# Changing a nanobody against a DUF2255 family protein

The starting design is a 126-residue nanobody (VHH) set against a DUF2255 family protein from a Chloroflexota bacterium.

Target sequence, possibly one domain of the protein: MEIETVSRDGVVHRTIIWIVADDRDAHVRSVRGARGRWYRELRDRPEGALILAGNRVPVRGVAASDAASIELVSDLLRAKYGHRSAASTESMLTPETLPTTLRLEPA

Starting design: QVQLQESGGGLVQAGGSLTLSCAVSGLIHSIDVMGWFRQAPGKEREFVAAIILIFGYPYYTDSVKGRFTISRDNAKNTVFLQMNSLKPEDTAVYYCAAITDAAGALIGNPEDYDYWGQGTQVTVSS

The two are predicted to dock like this:
């Protein structure tokens, strides 16, 4: 899945990301932590889009870096991706990544 | 690993309605897209409808828009296809399918779906 973000200069970027959801909300986390380009761009300008199976879905990124949200998203990441890529999943669970947890809302 | 099982097919008169169900089990949180495809005898499978599960966004092929509705029940891990105003050309085996990694995938391309059900027959008599 890709996220579309816009730089300060108006350049559009698309980045492959992992996305998790429960019954109510969708969430993302930067594997590169706060240095991740898509994360920084979405924090600066929260209006972005998901590219899902060839369809553009407008979204807005909202901080979800409270302890409960971080724990929920970590559990969802393990459930969705831990089977297929244990090492890559663990890279999403480091202290550097946890505060980059965002909720994605429909725009 | 995901398992999909269709139900709800049958024989119906033209203008009638059916609801297809797709029960989902296994690694259900790994699914990004649920889709319905159909295959008439001697034809290739064709896209009918899909739902992007994250926000519940539905997509339809043109010939079913306004007649078919895809939906989900997360509590029961079930995806539905409500089929109204059925026509004889809707006669086909209907397949439920899932995409677990949507990166680079297209909702209308059956080769991009990782998991498939066994199919349920829908027959619409004139």
């Amino acid at each position: 899945m890709e996220i579309e973000t816009v730089s300060r200069d108006g350049v559009v970027h698309r980045t492959i990301i992992w996305i998790v959801a429960d019954d109510r909300d969708a969430h993302v986390r930067s594997v590169r932590g706060a240095r991740g380009r898509w994360y920084r761009e979405l924090r600066d300008r929260p209006e972005g889009a998901l590219i899902l199976a060839g369809n553009r879905v407008p979204v807005r990124g909202v901080a979800a870096s409270d302890a409960a949200s971080i724990e929920l998203v970590s559990d969802l990441l393990r459930a969705k991706y831990g089977h297929r890529s244990a090492a890559s999943t663990e890279s999403m669970l480091t202290p550097e990544t946890l505060p980059t947890t965002l909720r994605l809302e429909p725009a | 690993q995901v398992q999909l099982q269709e139900s709800g097919g049958g024989l119906v008169q033209a203008g009638g309605s059916l609801t297809l169900s797709c029960a989902v089990s296994g690694l259900i949180h790994s699914i990004d897209v649920m889709g319905w495809f159909r295959q008439a005898p001697g034809k290739e499978r064709e896209f009918v409808a899909a739902i992007i599960l994250i926000f519940g966004y539905p997509y339809y092929t043109d010939s079913v828009k306004g007649r078919f509705t895809i939906s989900r029940d997360n509590a029961k891990n079930t995806v539905f296809l409500q089929m109204n105003s059925l026509k004889p050309e809707d006669t086909a085996v209907y397949y439920c399918a899932a995409i677990t990694d949507a990166a680079g995938a297209l909702i209308g391309n059956p080769e991009d779906y990782d998991y498939w059900g066994q199919g349920t027959q829908v027959t619409v008599s004139s």

Every structure and binding verdict here comes from computation, not experiment. Numbering runs sequentially along each chain, without an antibody scheme, and residues are the nanobody's unless marked as the target's.

In CDR1, Leu27 rests on target His83, while Asp32 touches target Met1 and forms a salt bridge with target Lys80. In CDR2, Ile52 meets target Leu52, Ile54 meets target Met1 and Ile19, and Phe55 lies on a hydrophobic patch of target Ala26, Leu50, Val57, Val59, Leu104 and Pro106. Tyr57 and Tyr59 touch target Val57 and Asn55, respectively. In CDR3, Thr100 hydrogen-bonds to target Arg84, Ala105 makes a backbone hydrogen bond with target Gly54, and Ile107 leans on target Ala53.

Each candidate is built from and compared with the best design so far, called the incumbent.

## I52L and A103L

Q: Might the I52L, A103L variant be expected to bind the target more poorly?

A: No; it should bind far better. Leu52 keeps the contact with target Leu52. In CDR3, Ala103 only grazes target Met1, whereas Leu103 reaches target Ile16, and Ala102 now meets target Leu52. Added hydrophobic burial plausibly outweighs the lost contacts of Asp32 with target Met1 and Phe55 with target Leu50. Both changes enter the incumbent.

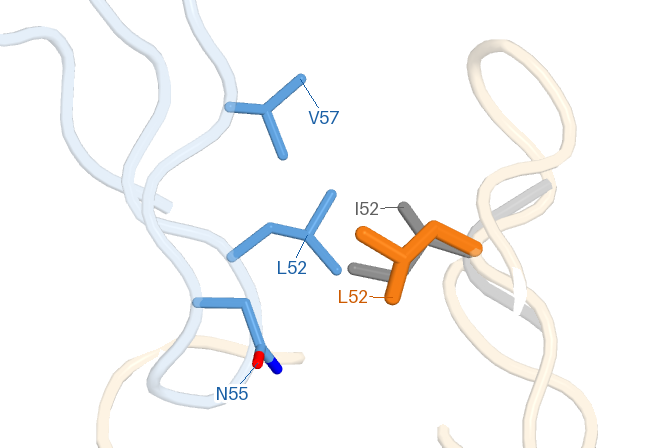
I52L beside target Leu52, Asn55 and Val57, with the old side chain gray, the new one orange and target residues blue. Throughout, dashed lines are the polar contacts of just the one model drawn; some don't hold up in repeat predictions, and the text doesn't count them.

## I54L and I107A

Q: If I54L and I107A were made, would you call the result a stronger or weaker binder?

A: Weaker, by prediction. Leu54 keeps target Ile19 but trades target Met1 for Ala26. Ala107 retains a backbone hydrogen bond to target Ala53 without isoleucine's packing, and Ala102 leaves target Leu52. Thinner packing may be the cost, and the incumbent stays.

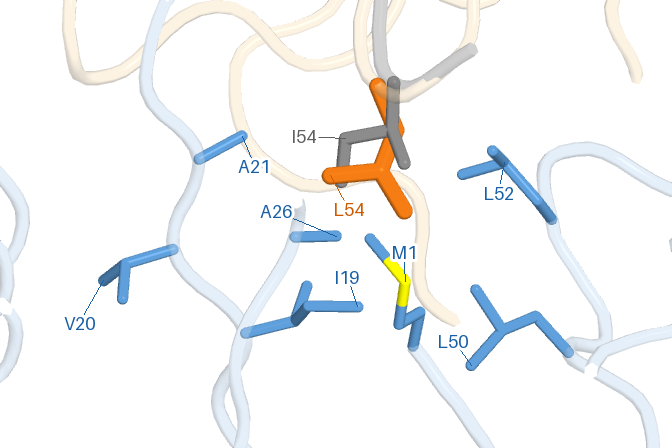
I54L with target Met1, Ile19, Ala26 and their neighbors.

## T100I and L103Y

Q: With T100I and L103Y, is binding to the target tightened or loosened?

A: Greatly loosened, by the look of the model. Tyr103 adds target Glu2 to Ile16, and CDR1 gains contacts, but Ile100 loses the backbone hydrogen bond to target Arg84. The bonds from Ala105 and Ile107 to the target's Ala53–Gly54 loop also vanish, suggesting that CDR3 is unseated. Neither change is kept.

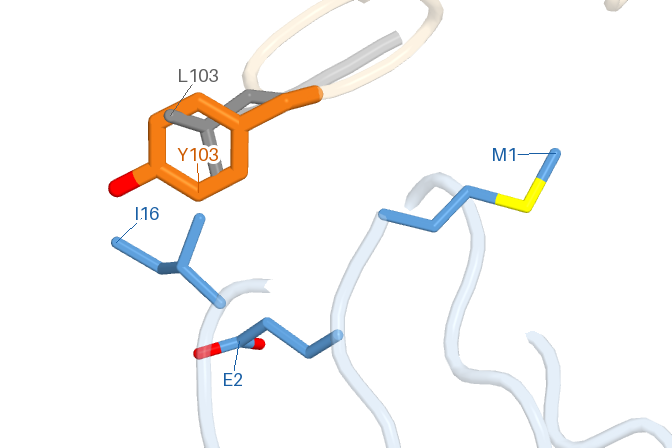
L103Y beside target Met1, Glu2 and Ile16.

## D32L and F55Y

Q: Might the D32L, F55Y variant be expected to bind more poorly?

A: Yes, far poorer binding is expected, and the candidate is dropped with no reliable placement on the target. Leucine cannot replace aspartate's salt bridge to target Lys80, and tyrosine brings a hydroxyl to the hydrophobic patch under Phe55. Either could be responsible.

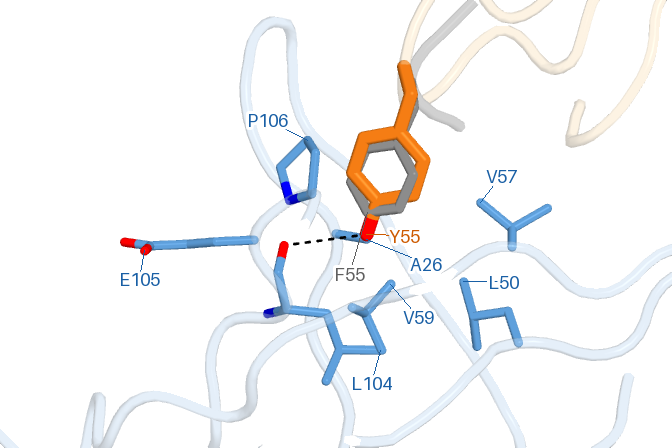
F55Y with target Val57, Val59, Leu104 and nearby residues.

## D32E and A102S

Q: If D32E and A102S were made, would you call the result stronger or weaker?

A: Stronger, as modelled. Glu32 keeps the salt bridge to target Lys80 and, being one carbon longer, also reaches target Met1. Ser102 holds alanine's contact with target Leu52 and adds target Ala53. Both modest extensions seem to fit, though their shares cannot be separated. This candidate becomes the incumbent.

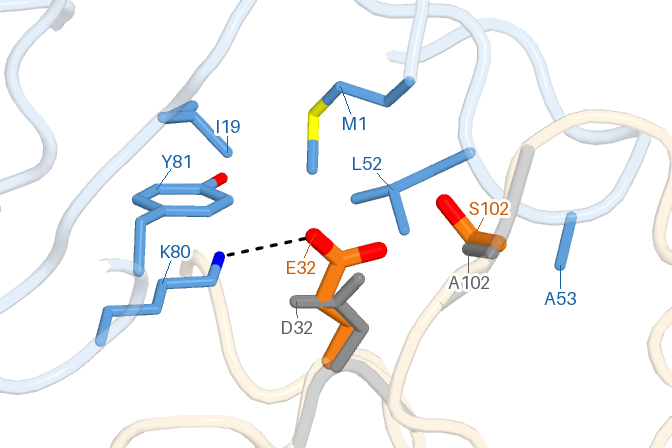
D32E and A102S with target Met1, Leu52, Ala53 and Lys80.

## E32K and S102T

Q: With E32K and S102T, is binding tightened or loosened?

A: Sharply loosened, the prediction says, and no dependable complex emerges. Lys32 replaces the acidic partner of target Lys80 with a like charge, so repulsion is a likely cause. Threonine may also crowd target Leu52 and Ala53, where serine fits. The incumbent stands.

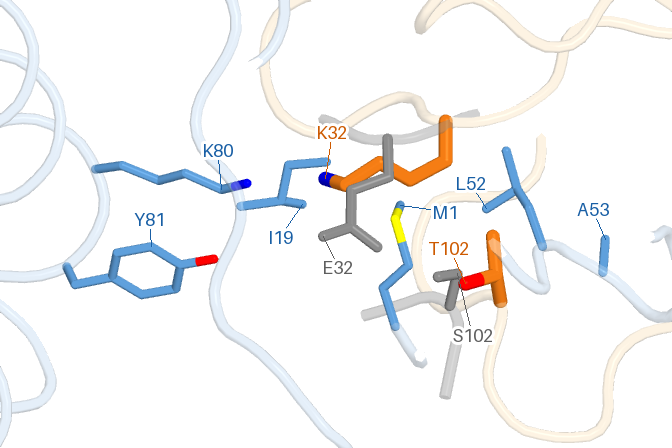
E32K and S102T with target Leu52, Ala53 and Lys80.

## Y59S and L103N

Q: Might the Y59S, L103N variant be expected to bind more poorly?

A: Yes, poorer binding is expected. Ser59 no longer reaches target Asn55. Asn103 keeps target Ile16 but loses Glu2, which Leu103 touches in the incumbent, and Glu32 leaves target Met1. A polar amide probably covers isoleucine less well than leucine does. Both changes are discarded.

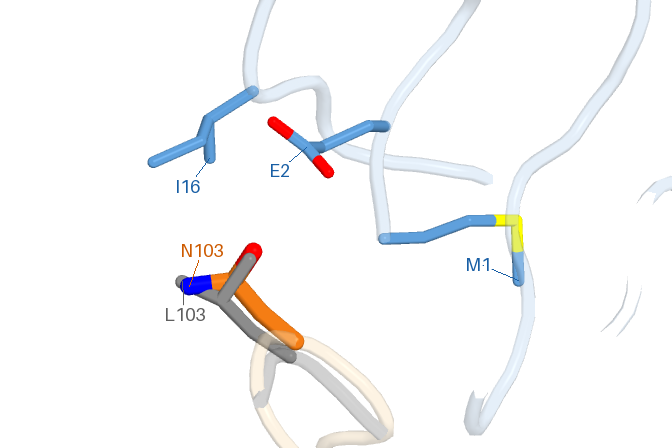
L103N beside target Met1, Glu2 and Ile16.

## S102V and A105V

Q: If S102V and A105V were made, would you call the result stronger or weaker?

A: Much weaker, by computation. Val102 adds target Met1, and Val105 still touches target Ala53, but the backbone bonds from position 105 to target Gly54 and from Ile107 to target Ala53 disappear. Together the branched side chains may push the two loops out of register. The incumbent remains.

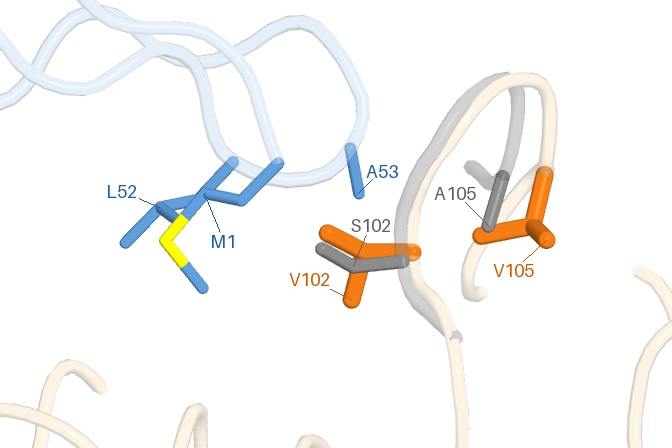
S102V and A105V beside target Met1, Leu52 and Ala53.

## L103I and A105G

Q: With L103I and A105G, is binding tightened or loosened?

A: Loosened considerably, judging by the model. Ile103 keeps target Ile16 while swapping Glu2 for Met1. Gly105 preserves the bond to target Gly54 but has no methyl to lay on target Ala53. Altered branching or a floppier loop could explain the loss, and neither change survives.

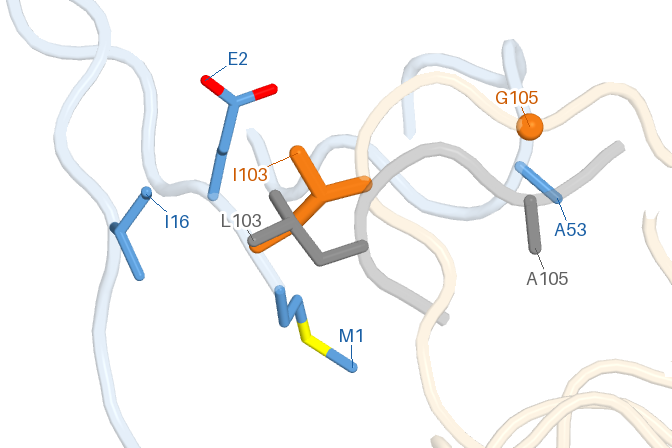
L103I and A105G with target Met1, Glu2, Ile16 and Ala53.

## S30Q and I99S

Q: Might the S30Q, I99S variant be expected to bind more poorly?

A: Yes, much poorer binding is expected, with no trustworthy binding position. In the incumbent, Ser30 only brushes target Lys80 and Ile99 only brushes target Ala53, so contacts do not explain this. Ile99 might support the shape of CDR3. The candidate is set aside.

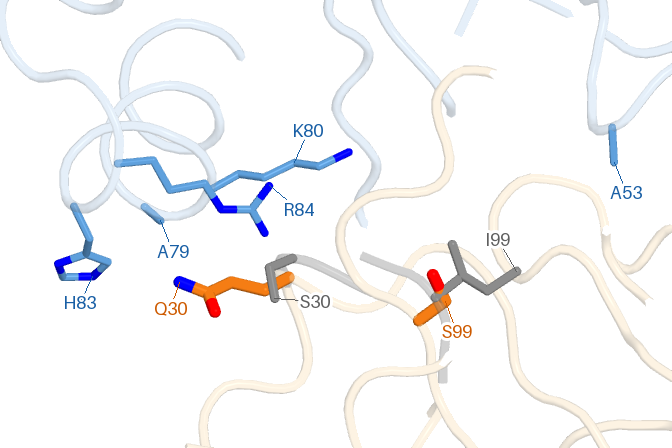
S30Q and I99S with target Ala53, Lys80, His83 and Arg84.

## L52I and D101Q

Q: If L52I and D101Q were made, would you call the result stronger or weaker?

A: Far weaker, in the prediction. Ile52 still meets target Leu52, while position 101 goes from skimming target Arg84 to skimming target Met1. The contacts reveal little, though leucine's shape or aspartate's charge near the arginine may matter. The incumbent is retained.

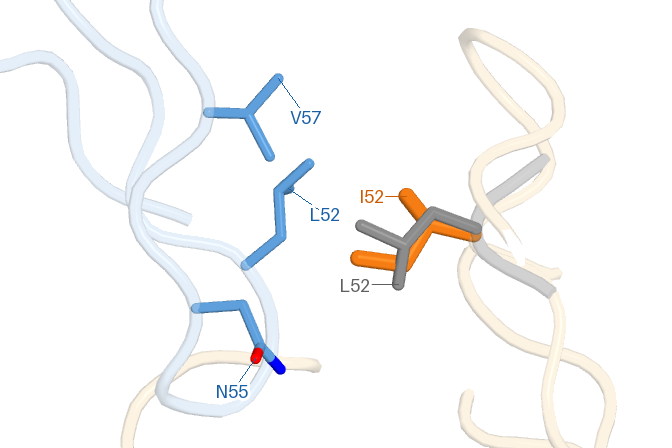
L52I beside target Leu52, Asn55 and Val57.

## I54V and S102L

Q: With I54V and S102L, is binding tightened or loosened?

A: Severely loosened, as computed, with no convincing docked arrangement. Valine shortens a side chain that spans target Met1, Ile19 and Leu52, while leucine adds bulk where Ser102 meets target Leu52 and Ala53. A gap, a clash or both are plausible. Neither change is adopted.

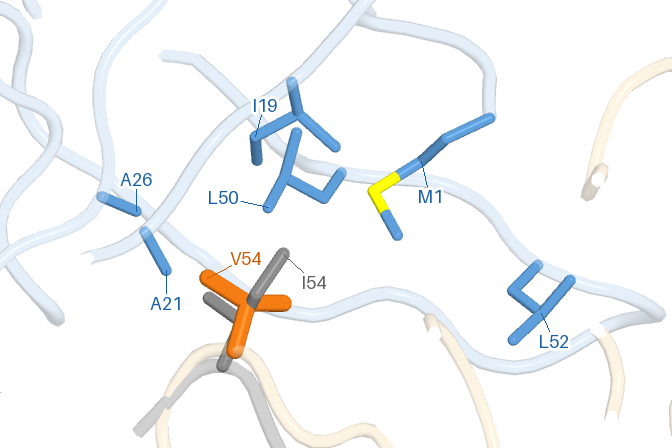
I54V with target Met1, Ile19, Leu52 and surrounding residues.

## S102A and L103A

Q: Might the S102A, L103A variant be expected to bind more poorly?

A: Yes, it should bind far more poorly. Ala102 keeps serine's contacts and adds a backbone bond to target Ala53, but Ala103 gives up target Glu2 and Ile16 for Met1 alone. Losing leucine's reach looks the likelier cause, though it is not tested alone. The incumbent holds.

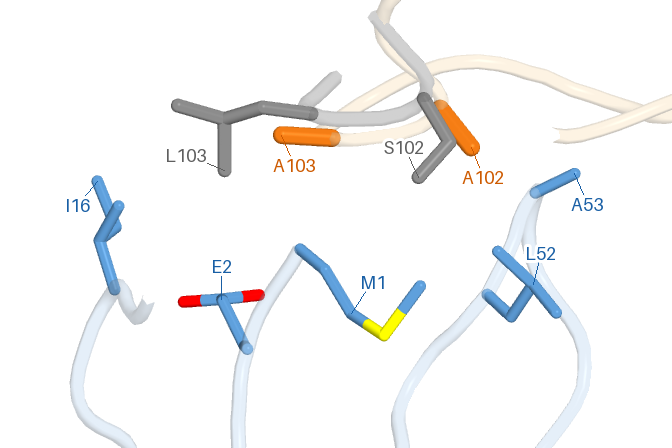
S102A and L103A with target Met1, Glu2, Ile16 and Ala53.

## L27N and A105V

Q: If L27N and A105V were made, would you call the result stronger or weaker?

A: Weaker, according to the model. Asn27 only skims target Ala79, Lys80 and His83, where leucine sits against the histidine ring. Val105 keeps both its packing on target Ala53 and its bond to target Gly54 here, so the lost CDR1 packing may be the problem. The candidate is dropped.

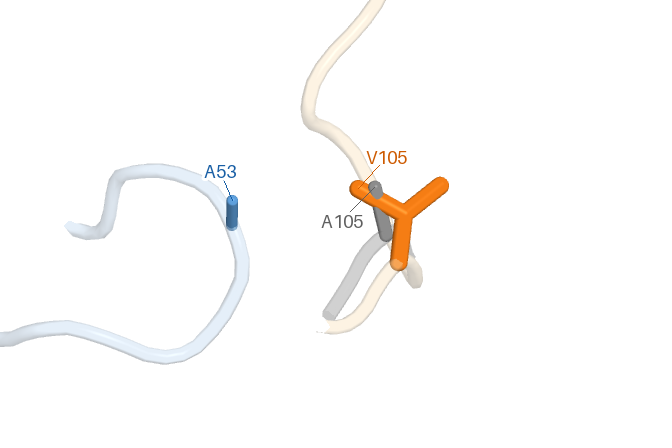
A105V beside target Ala53.

## F55W and Y59D

Q: With F55W and Y59D, is binding tightened or loosened?

A: Markedly loosened, by the look of the prediction. Trp55 keeps phenylalanine's contacts and adds target Leu50, while the short Asp59 hardly reaches target Asn55. The larger ring may fit badly despite touching more, or the loss may lie at position 59. The incumbent is unchanged.

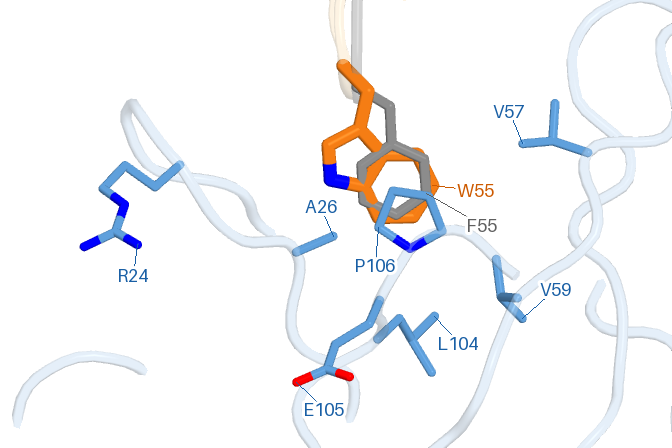
F55W with target Ala26, Val57, Val59, Leu104 and Pro106.

## F55W and Y57W

Q: Might the F55W, Y57W variant be expected to bind more poorly?

A: Yes, far poorer binding is expected. Trp55 gains target Leu50 and loses target Glu105, while Trp57 touches target Val57 just as tyrosine does. The contacts show no clear fault, but two large losses sharing Trp55 suggest that the patch prefers a smaller ring. Both changes are discarded.

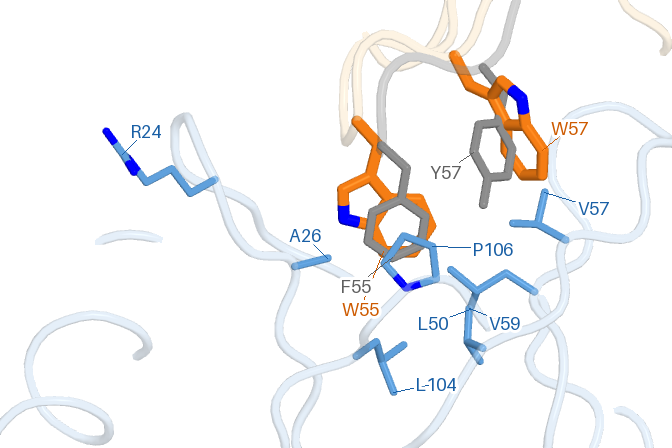
F55W and Y57W with target Leu50, Val57, Val59 and Leu104.

## L53S and Y59R

Q: If L53S and Y59R were made, would you call the result stronger or weaker?

A: Stronger, by prediction. Arg59 hydrogen-bonds to target Asn55, which tyrosine only leans on. Leu53 has no consistent target contact, and Ser53 just grazes target Ala21 and Leu52. CDR2 seems to resettle: Leu52 gains target Asn55 and Ile54 gains target Leu50, while Phe55 leaves target Ala26. Val33 also meets target Leu52. The pair shares the credit and enters the incumbent.

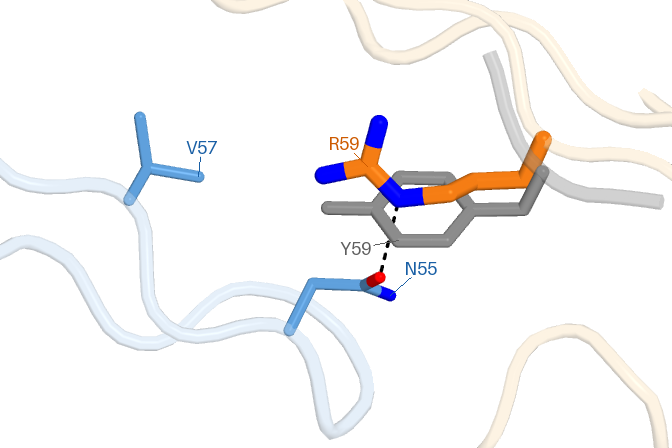
Y59R beside target Asn55 and Val57.

## F55V and S102W

Q: With F55V and S102W, is binding tightened or loosened?

A: Drastically loosened, in the computation, and no credible complex forms. Valine probably cannot span the stretch from target Val57 to Pro106 that Phe55 covers, and tryptophan may not fit where Ser102 meets target Ala53. The incumbent stays.

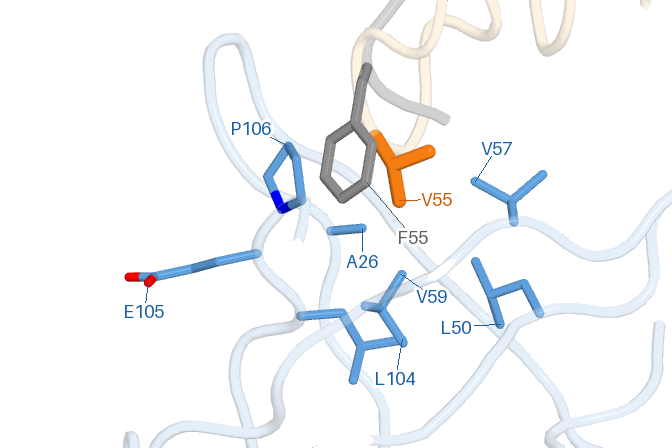
F55V with target Val57, Val59, Leu104 and Pro106.

## The overall best design

The best design carries D32E, I52L, L53S, Y59R, A102S and A103L. It is predicted to bind far better than the start, with a confidently modelled interface.

Final sequence: QVQLQESGGGLVQAGGSLTLSCAVSGLIHSIEVMGWFRQAPGKEREFVAAILSIFGYPRYTDSVKGRFTISRDNAKNTVFLQMNSLKPEDTAVYYCAAITDSLGALIGNPEDYDYWGQGTQVTVSS

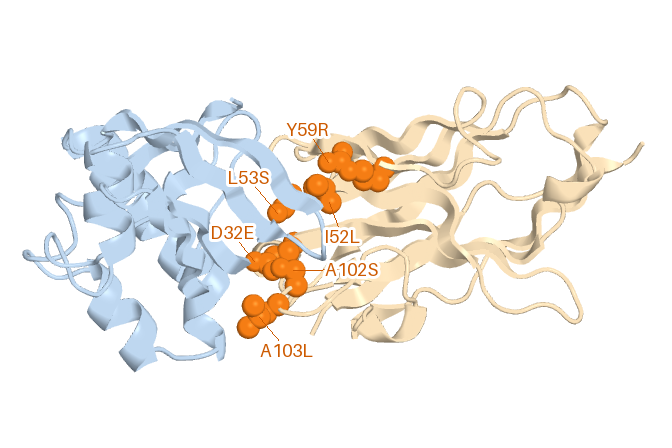
The whole final complex, with the target pale blue, the nanobody pale orange and side chains that differ from the start as orange spheres.

## What this target wants from a binder

Because changes come in pairs, preferences at single positions are inferences. The predictions favor a hydrophobic CDR2 center: Phe55 on the target's Val57, Val59, Leu104 and Pro106, Ile54 on its Met1, Ile19 and Leu50, and Leu52 on its Leu52. Beside these, they favor a long hydrogen-bond donor, Arg59, facing target Asn55, accompanied by Ser53.

In CDR1 they favor an acid at position 32 for target Lys80, with glutamate in the best design, and Leu27 against target His83. In CDR3 they favor Leu103 on target Ile16 and small residues at 102 and 105, with backbone hydrogen bonds to target Ala53, Gly54 and Arg84 intact.

The predictions disfavor candidates that remove or reverse the charge at 32, replace Phe55, Ile54 or Leu103, shorten 59, or put branched or bulky side chains at 102. Additional contacts alone do not ensure better predicted binding, and lightly touching residues such as Ser30, Ile99 and Asp101 are not necessarily free to change.